Mutating a helical minibinder against an HPt domain

The starting design is a 94-residue minibinder that lays its third and fourth helices against an HPt domain-containing protein from a Flavobacteriales bacterium. All structures and outcomes described here are computed predictions, not measurements.

Target sequence: MPQRHTDLSTLDRLFKGNRAQVVQWVQLYLEEAPGLFQRVEACLAKGDTDGLRAAAHELRPQAHYLGSARMLELLGLIGNCAGRAGASACTVAVGELLELGRRITAELKADVLGG

Starting binder sequence: MIEELLKEARKEIQKPKPSKKKVASLKKQLAEEFKRDDIPPKFRRQLTINHPLFFGVAEEAAEGTEEEAAKKKDALEDGLDNITLIVARWKASQ

Structure prediction before any mutation:
Amino acid sequence: MPQRHTDLSTLDRLFKGNRAQVVQWVQLYLEEAPGLFQRVEACLAKGDTDGLRAAAHELRPQAHYLGSARMLELLGLIGNCAGRAGASACTVAVGELLELGRRITAELKADVLGG
Amino acid sequence: MIEELLKEARKEIQKPKPSKKKVASLKKQLAEEFKRDDIPPKFRRQLTINHPLFFGVAEEAAEGTEEEAAKKKDALEDGLDNITLIVARWKASQ
């Protein structure tokens, strides 16, 4: 059984079962998310601690609406790690976030957009 | 003014039991302000992914567990933080 990384029930409840609105939100997410993840990656590469914390914080609402508890966990780890030990200490957590982001994108394209 | 409406929205969603009537009124006022100011489509997309309650047809879900309510409140607060940032970026670009 493939591992599911998202739970769109939050969006379903928010839109009262209007599936077209859920699909629209997902399409907008897929358009904007690459830039958000690229900011996380760039901040890590530059050692930009404040930027990394801001970029991780900016992703939190998307993680909630996607129903990804793991994404929220990783965003929290990155925020805490950067605040305690600086951006370079977050290499592993950022790597896991970027991989999860790729898996979520593939899942949404298959399950919401039909491929 | 948009910034003042966003502060008021933040105060309301931070309440243990936000008023649905006040949230609907704030949503309407924000929509009127963004229409008046002719916000570009790219910023509207960013607004929508960050706060579907205020920028979509979403309505508040029924009462859930205490944990679910806390997670919802966190998401709404984070969304309003991001909306404030998006508006600031837009106004700086004018």

On binder helix 3, Ile49, Pro52 and Val57 cover a largely hydrophobic target patch that includes Leu14, Phe15, Trp25 and Leu28, while Arg45 pairs with the target's Glu31 and Glu32. On helix 4, Ala75 meets the target's His64, Asp78 pairs with its Arg60, and Arg89 with its Glu58. Each step mutates the best design so far, called the parent, and is compared with it.

The first step, I49V/L76F, is predicted to be tolerated. The shorter Val49 still touches the target's Leu28, Glu32 and Gln62, but loses Trp25 and the backbone hydrogen bonds that Ile49 made. Phe76 finds no lasting partner. The parent stays, as it does whenever a step brings no gain.

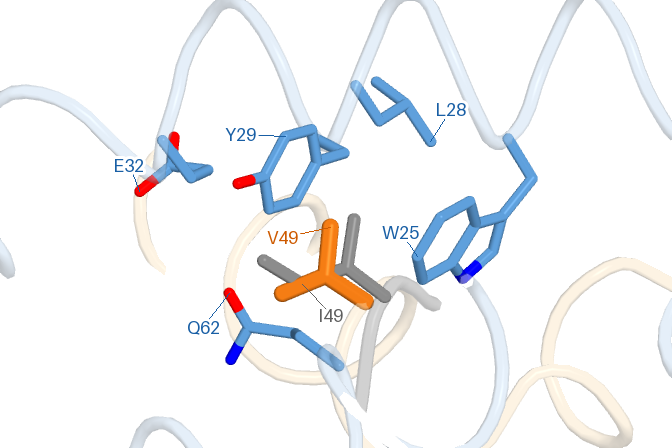
I49V near target Trp25, Leu28 and Gln62, with the old side chain gray, the new one orange and target residues blue. Dashes in these pictures mark polar contacts in a single prediction; the description keeps to bonds found in a majority of the models.

K71N/A75G is predicted to be harmless. On helix 4, binder residue 71 only grazes the target's His64 before and after. Gly75 gives up alanine's contact with His64 but makes a backbone hydrogen bond to the target's Tyr65, perhaps an even trade.

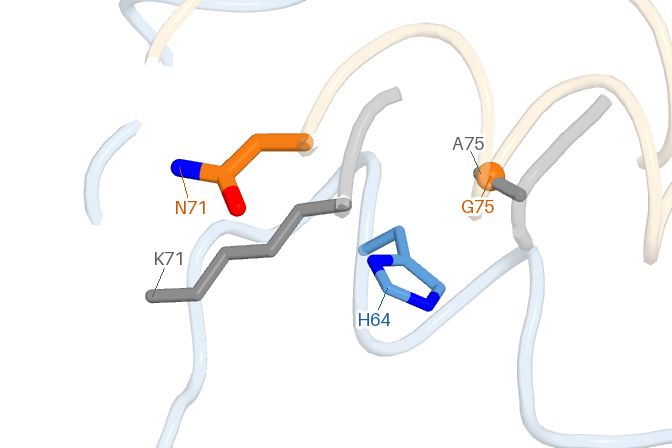
A75G and K71N beside target His64.

P41A/R44K brings a predicted gain and becomes the parent. Neither helix 3 position holds a steady contact with the target, before or after, although the binder's Arg45 now also rests against the target's Glu31. The contacts do little to explain the result. Replacing proline may alter the local backbone, but neither mutation is tested alone.

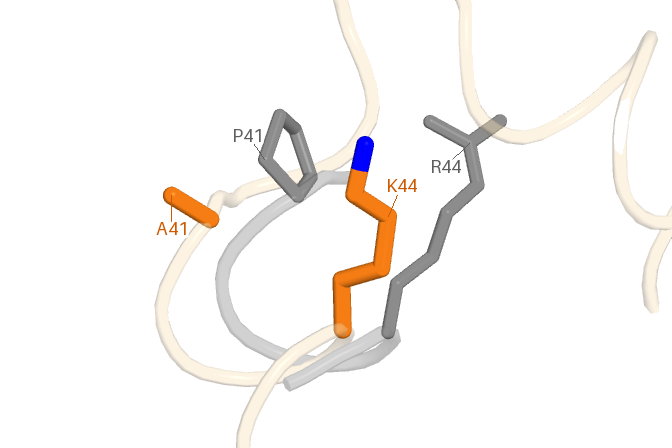
P41A and R44K, with no target residue close enough to draw.

For L53Q/R89F, the prediction is a large loss. The binder's Leu53 lay against the target's Leu14, and its Arg89 formed a salt bridge with Glu58. The variant cannot be placed reliably on the target, so its contacts are unknown. A polar amide on a hydrophobic patch and an uncharged ring beside an acid are both plausible causes.

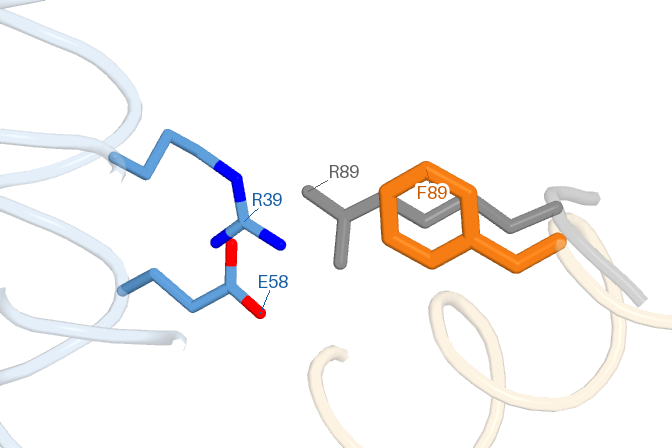
R89F, laid onto the parent's pose, near target Arg39 and Glu58.

R45Y/D78E is predicted to be severely damaging. The binder adopts a different pose, in which Tyr45 lies against the target's Trp25, Leu28, Tyr29 and Glu32 and hydrogen-bonds to Gln62. Arginine's salt bridges are gone, and Glu78 loses aspartate's hold on the target's Arg60 and Pro61 despite keeping the charge. New aromatic contacts need not make a better interface overall.

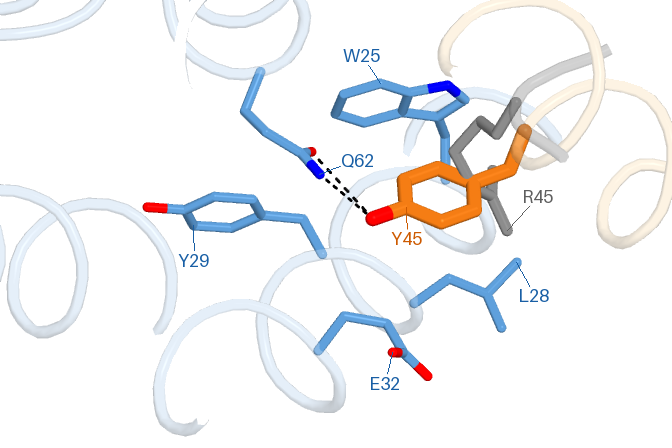
R45Y near target Trp25, Leu28, Tyr29, Glu32 and Gln62, with the old binder laid onto the new pose.

With R45F/N82D comes a large predicted loss, and no dependable pose emerges. Phe45 cannot pair with the target's Glu31 and Glu32 as arginine did. The binder's Asn82 touched the target's Glu58 and donated a hydrogen bond to its backbone, whereas aspartate lacks that donor and would bring a like charge. Either change could be responsible.

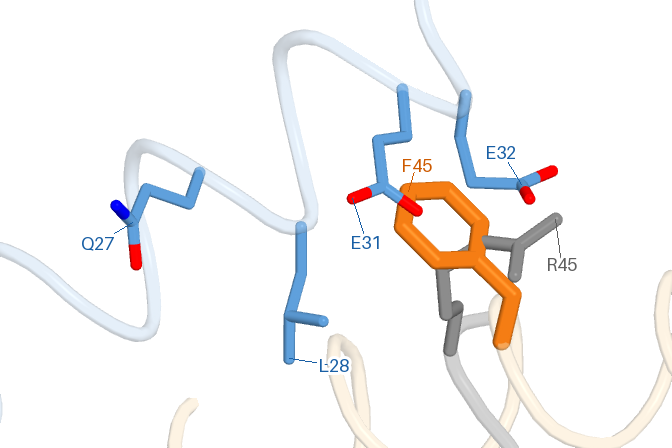
R45F, laid onto the parent's pose, near target Leu28, Glu31 and Glu32.

L53I/L76H is predicted to make little difference. Ile53 keeps leucine's contact with the target's Leu14, suggesting that another aliphatic side chain can serve here. His76, like the leucine it replaces, only brushes the target's Tyr65.

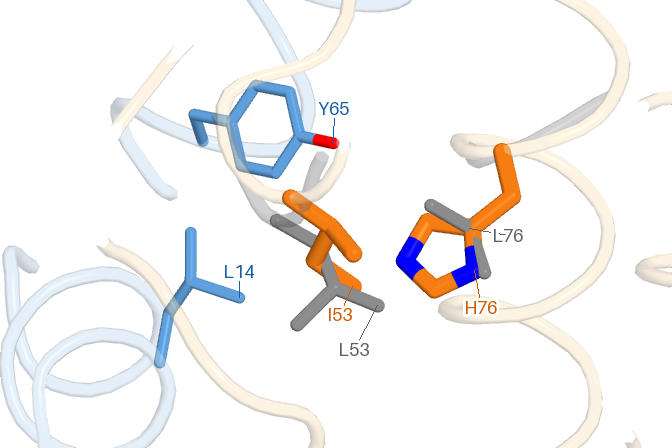
L53I and L76H near target Leu14 and Tyr65.

The next step, E59D/A61G, is predicted to be harmful. On helix 3, Glu59 touched the target's Lys16 and Ala61 skimmed Arg13 and Lys16, but neither replacement keeps a steady contact. The binder's Lys42 also loses a salt bridge with the target's Glu32, though a few contacts form elsewhere. Shorter reach may matter, as may the lower helix propensity of aspartate and glycine.

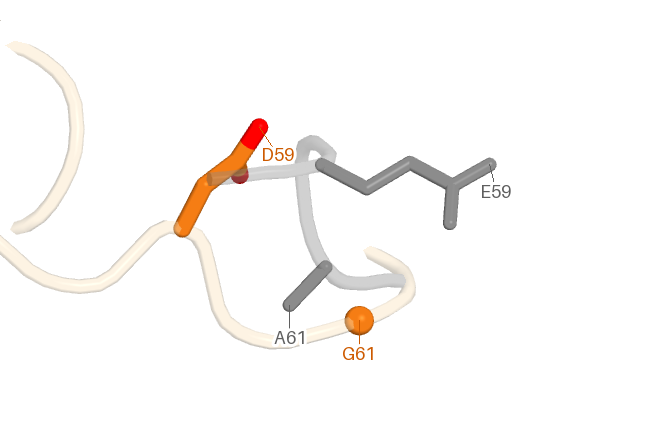
E59D and A61G, with the old binder laid onto the new pose and no target residue close enough to draw.

P52A/A75I is predicted to be strongly advantageous and becomes the parent. The pose shifts: Pro52 touched the target's Leu14, Trp25 and Tyr65, whereas Ala52 sits against Phe15. On helix 4, Ile75 reaches Tyr65 as well as His64. The binder's Ile49 gains the target's Phe15 and Gln24, and its Gln46 meets Leu28 as Arg45 leaves it. Removing a proline may let helix 3 settle onto the hydrophobic patch while isoleucine covers more aromatic surface, but the credit belongs to the pair.

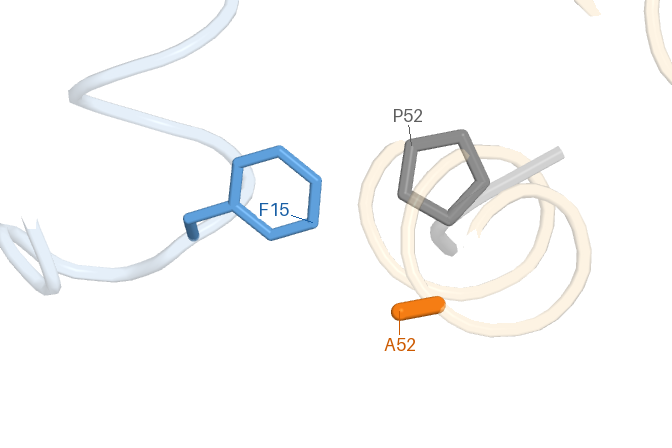
P52A beside target Phe15, with the old binder laid onto the new pose.

F54I/E60D gives a large predicted loss. The binder's Glu60 formed a salt bridge with the target's Arg13, and Asp60 makes only glancing contact with Arg13 and Leu14. Residue 54 merely grazes the target's Tyr65 as either phenylalanine or isoleucine, so any effect it has is not evident from its contacts.

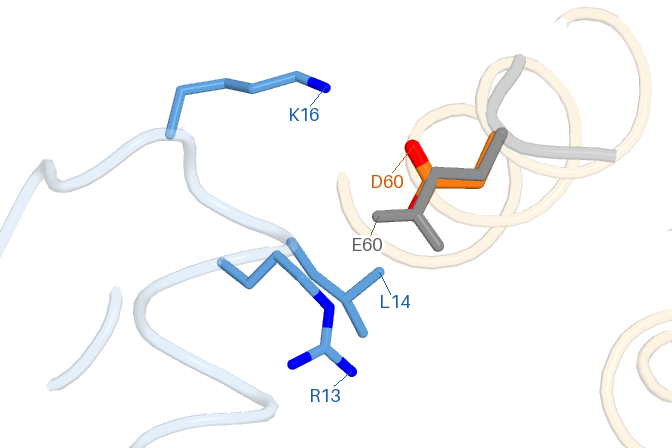
E60D near target Arg13, Leu14 and Lys16.

A52E/E60D is predicted to be tolerated. Glu52 rests against the target's Phe15 as alanine did, and this time Asp60 keeps the salt bridge to Arg13. Aspartate can therefore work here, which casts suspicion on F54I in the previous step. Phe54 may support the binder's own fold.

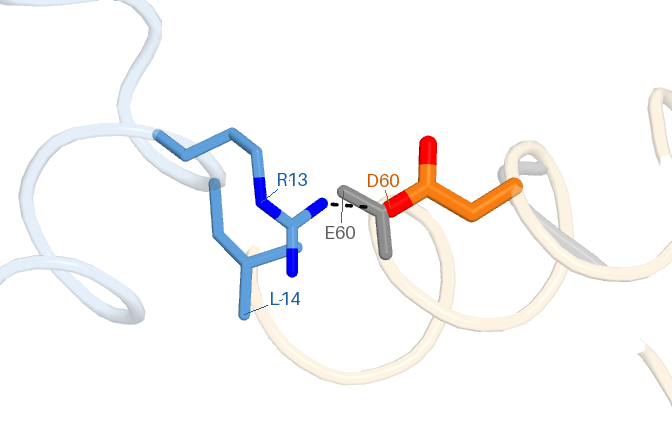
E60D near target Arg13 and Leu14.

E60D/D78W is predicted to be neutral. Asp60 again pairs with the target's Arg13. Trp78 gives up aspartate's salt bridge to the target's Arg60 and hydrogen bond to His64, but lies across its Arg60, Pro61 and Leu72. The broad ring may make up in surface contact what it loses in polar bonds.

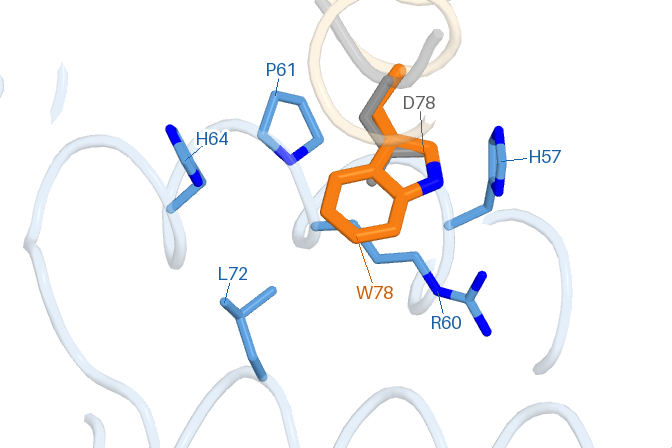
D78W among target His57, Arg60, Pro61, His64 and Leu72.

For R89K/K91R, no appreciable change is predicted. On helix 4, Lys89 preserves the salt bridge to the target's Glu58 and no longer sits close to its like-charged Arg39. Either basic side chain seems adequate. Binder residue 91 has no steady target contact in either form.

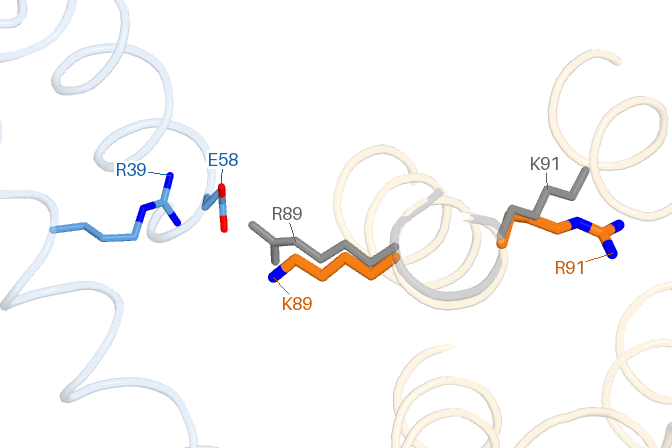
R89K and K91R, with target Arg39 and Glu58.

D78I/G79M is predicted to be very harmful. Ile78 touches the target's His57, Arg60 and Pro61 but cannot make aspartate's polar bonds. Met79 presses against the target's Tyr65 where glycine hardly reached, and helix 3 loses contacts with the target's Arg13, Trp25 and Leu28. Since tryptophan was tolerated at 78, lost charge alone is an unlikely explanation. Isoleucine may be a poorer fit, or methionine may crowd the interface.

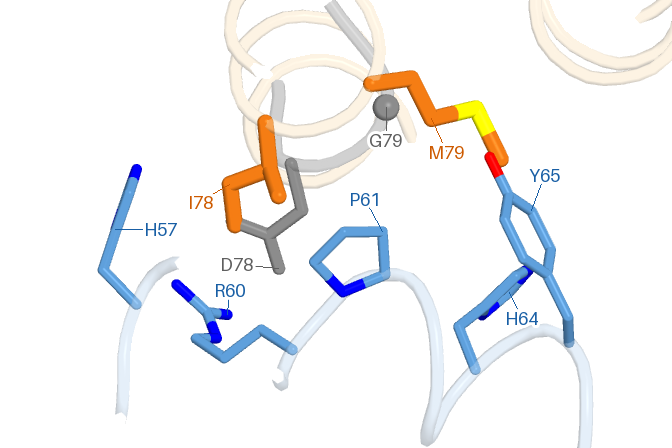
D78I and G79M near target His57, Arg60, Pro61, His64 and Tyr65.

The double charge reversal R45E/E60K is predicted to be harmless. Glu45 trades the salt bridge with the target's Glu31 for a hydrogen bond to Gln24 and contact with Leu28. Lys60 still lies along the target's Arg13, without a salt bridge. In this pose, neither charge pair appears essential.

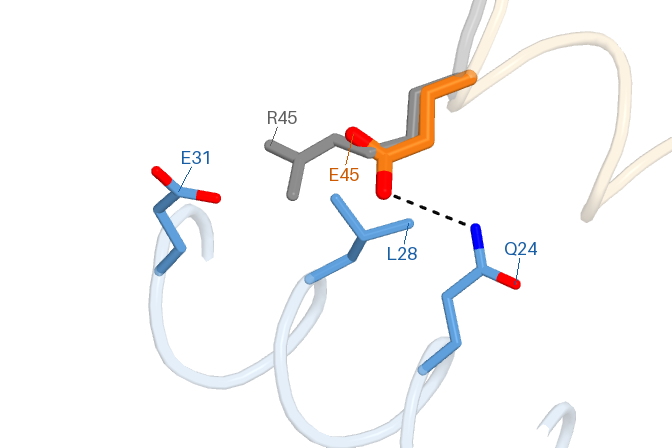
R45E near target Gln24, Leu28 and Glu31.

I49V/L85V yields neither a predicted gain nor a loss. Val49 retains the target's Phe15, Gln24 and Trp25 and adds Leu28. On helix 4, Val85 almost loses leucine's contact with the target's Glu58. Both sites seem to accept a smaller aliphatic side chain.

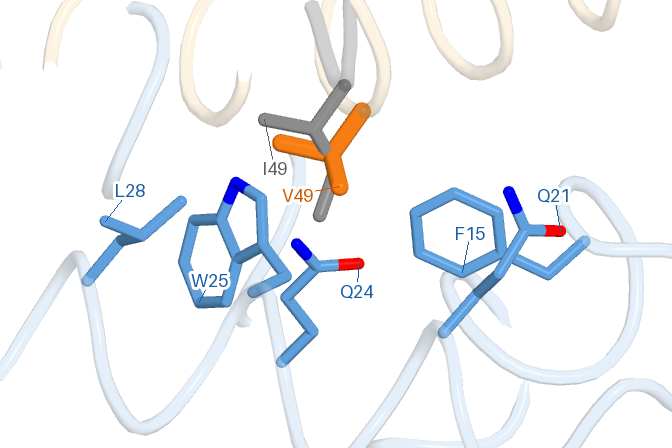
I49V among target Phe15, Gln21, Gln24, Trp25 and Leu28.

The best design carries P41A/R44K/P52A/A75I. It is predicted to be a large improvement on the start, and its interface is modelled with confidence.

Final binder sequence: MIEELLKEARKEIQKPKPSKKKVASLKKQLAEEFKRDDIPAKFKRQLTINHALFFGVAEEAAEGTEEEAAKKKDILEDGLDNITLIVARWKASQ

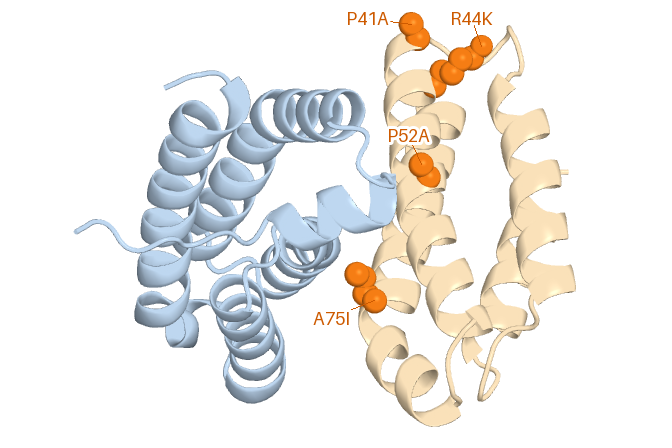
The final complex, with the target pale blue, the binder pale orange and side chains that differ from the start as orange spheres.

Against this target, the predictions favor hydrophobic coverage of the patch around Leu14, Phe15 and Trp25. The binder supplies it with isoleucine or valine at 49, Ala52, Val57 and an aliphatic residue at 53, where leucine also reaches the target's Leu11 and Tyr65. On helix 4, Ile75 covers the target's His64 and Tyr65. The largest predicted gain pairs that isoleucine with removal of Pro52, and the gain from P41A/R44K suggests that residues outside the interface matter too.

Around this core, the predictions favor aspartate or tryptophan at binder position 78, against the target's Arg60 and Pro61, and a basic residue at 89, facing Glu58. Binder positions 45 and 60 accept either charge in the final pose, at least when reversed together.

The changes to avoid are less certain, because each predicted loss involves a pair of mutations. The predictions favor keeping the binder's Phe54 and Gly79, and they disfavor the variants with an aromatic ring at 45, with Gln53 and Phe89, with Glu78 or Ile78, with Asp82, or with Asp59 and Gly61.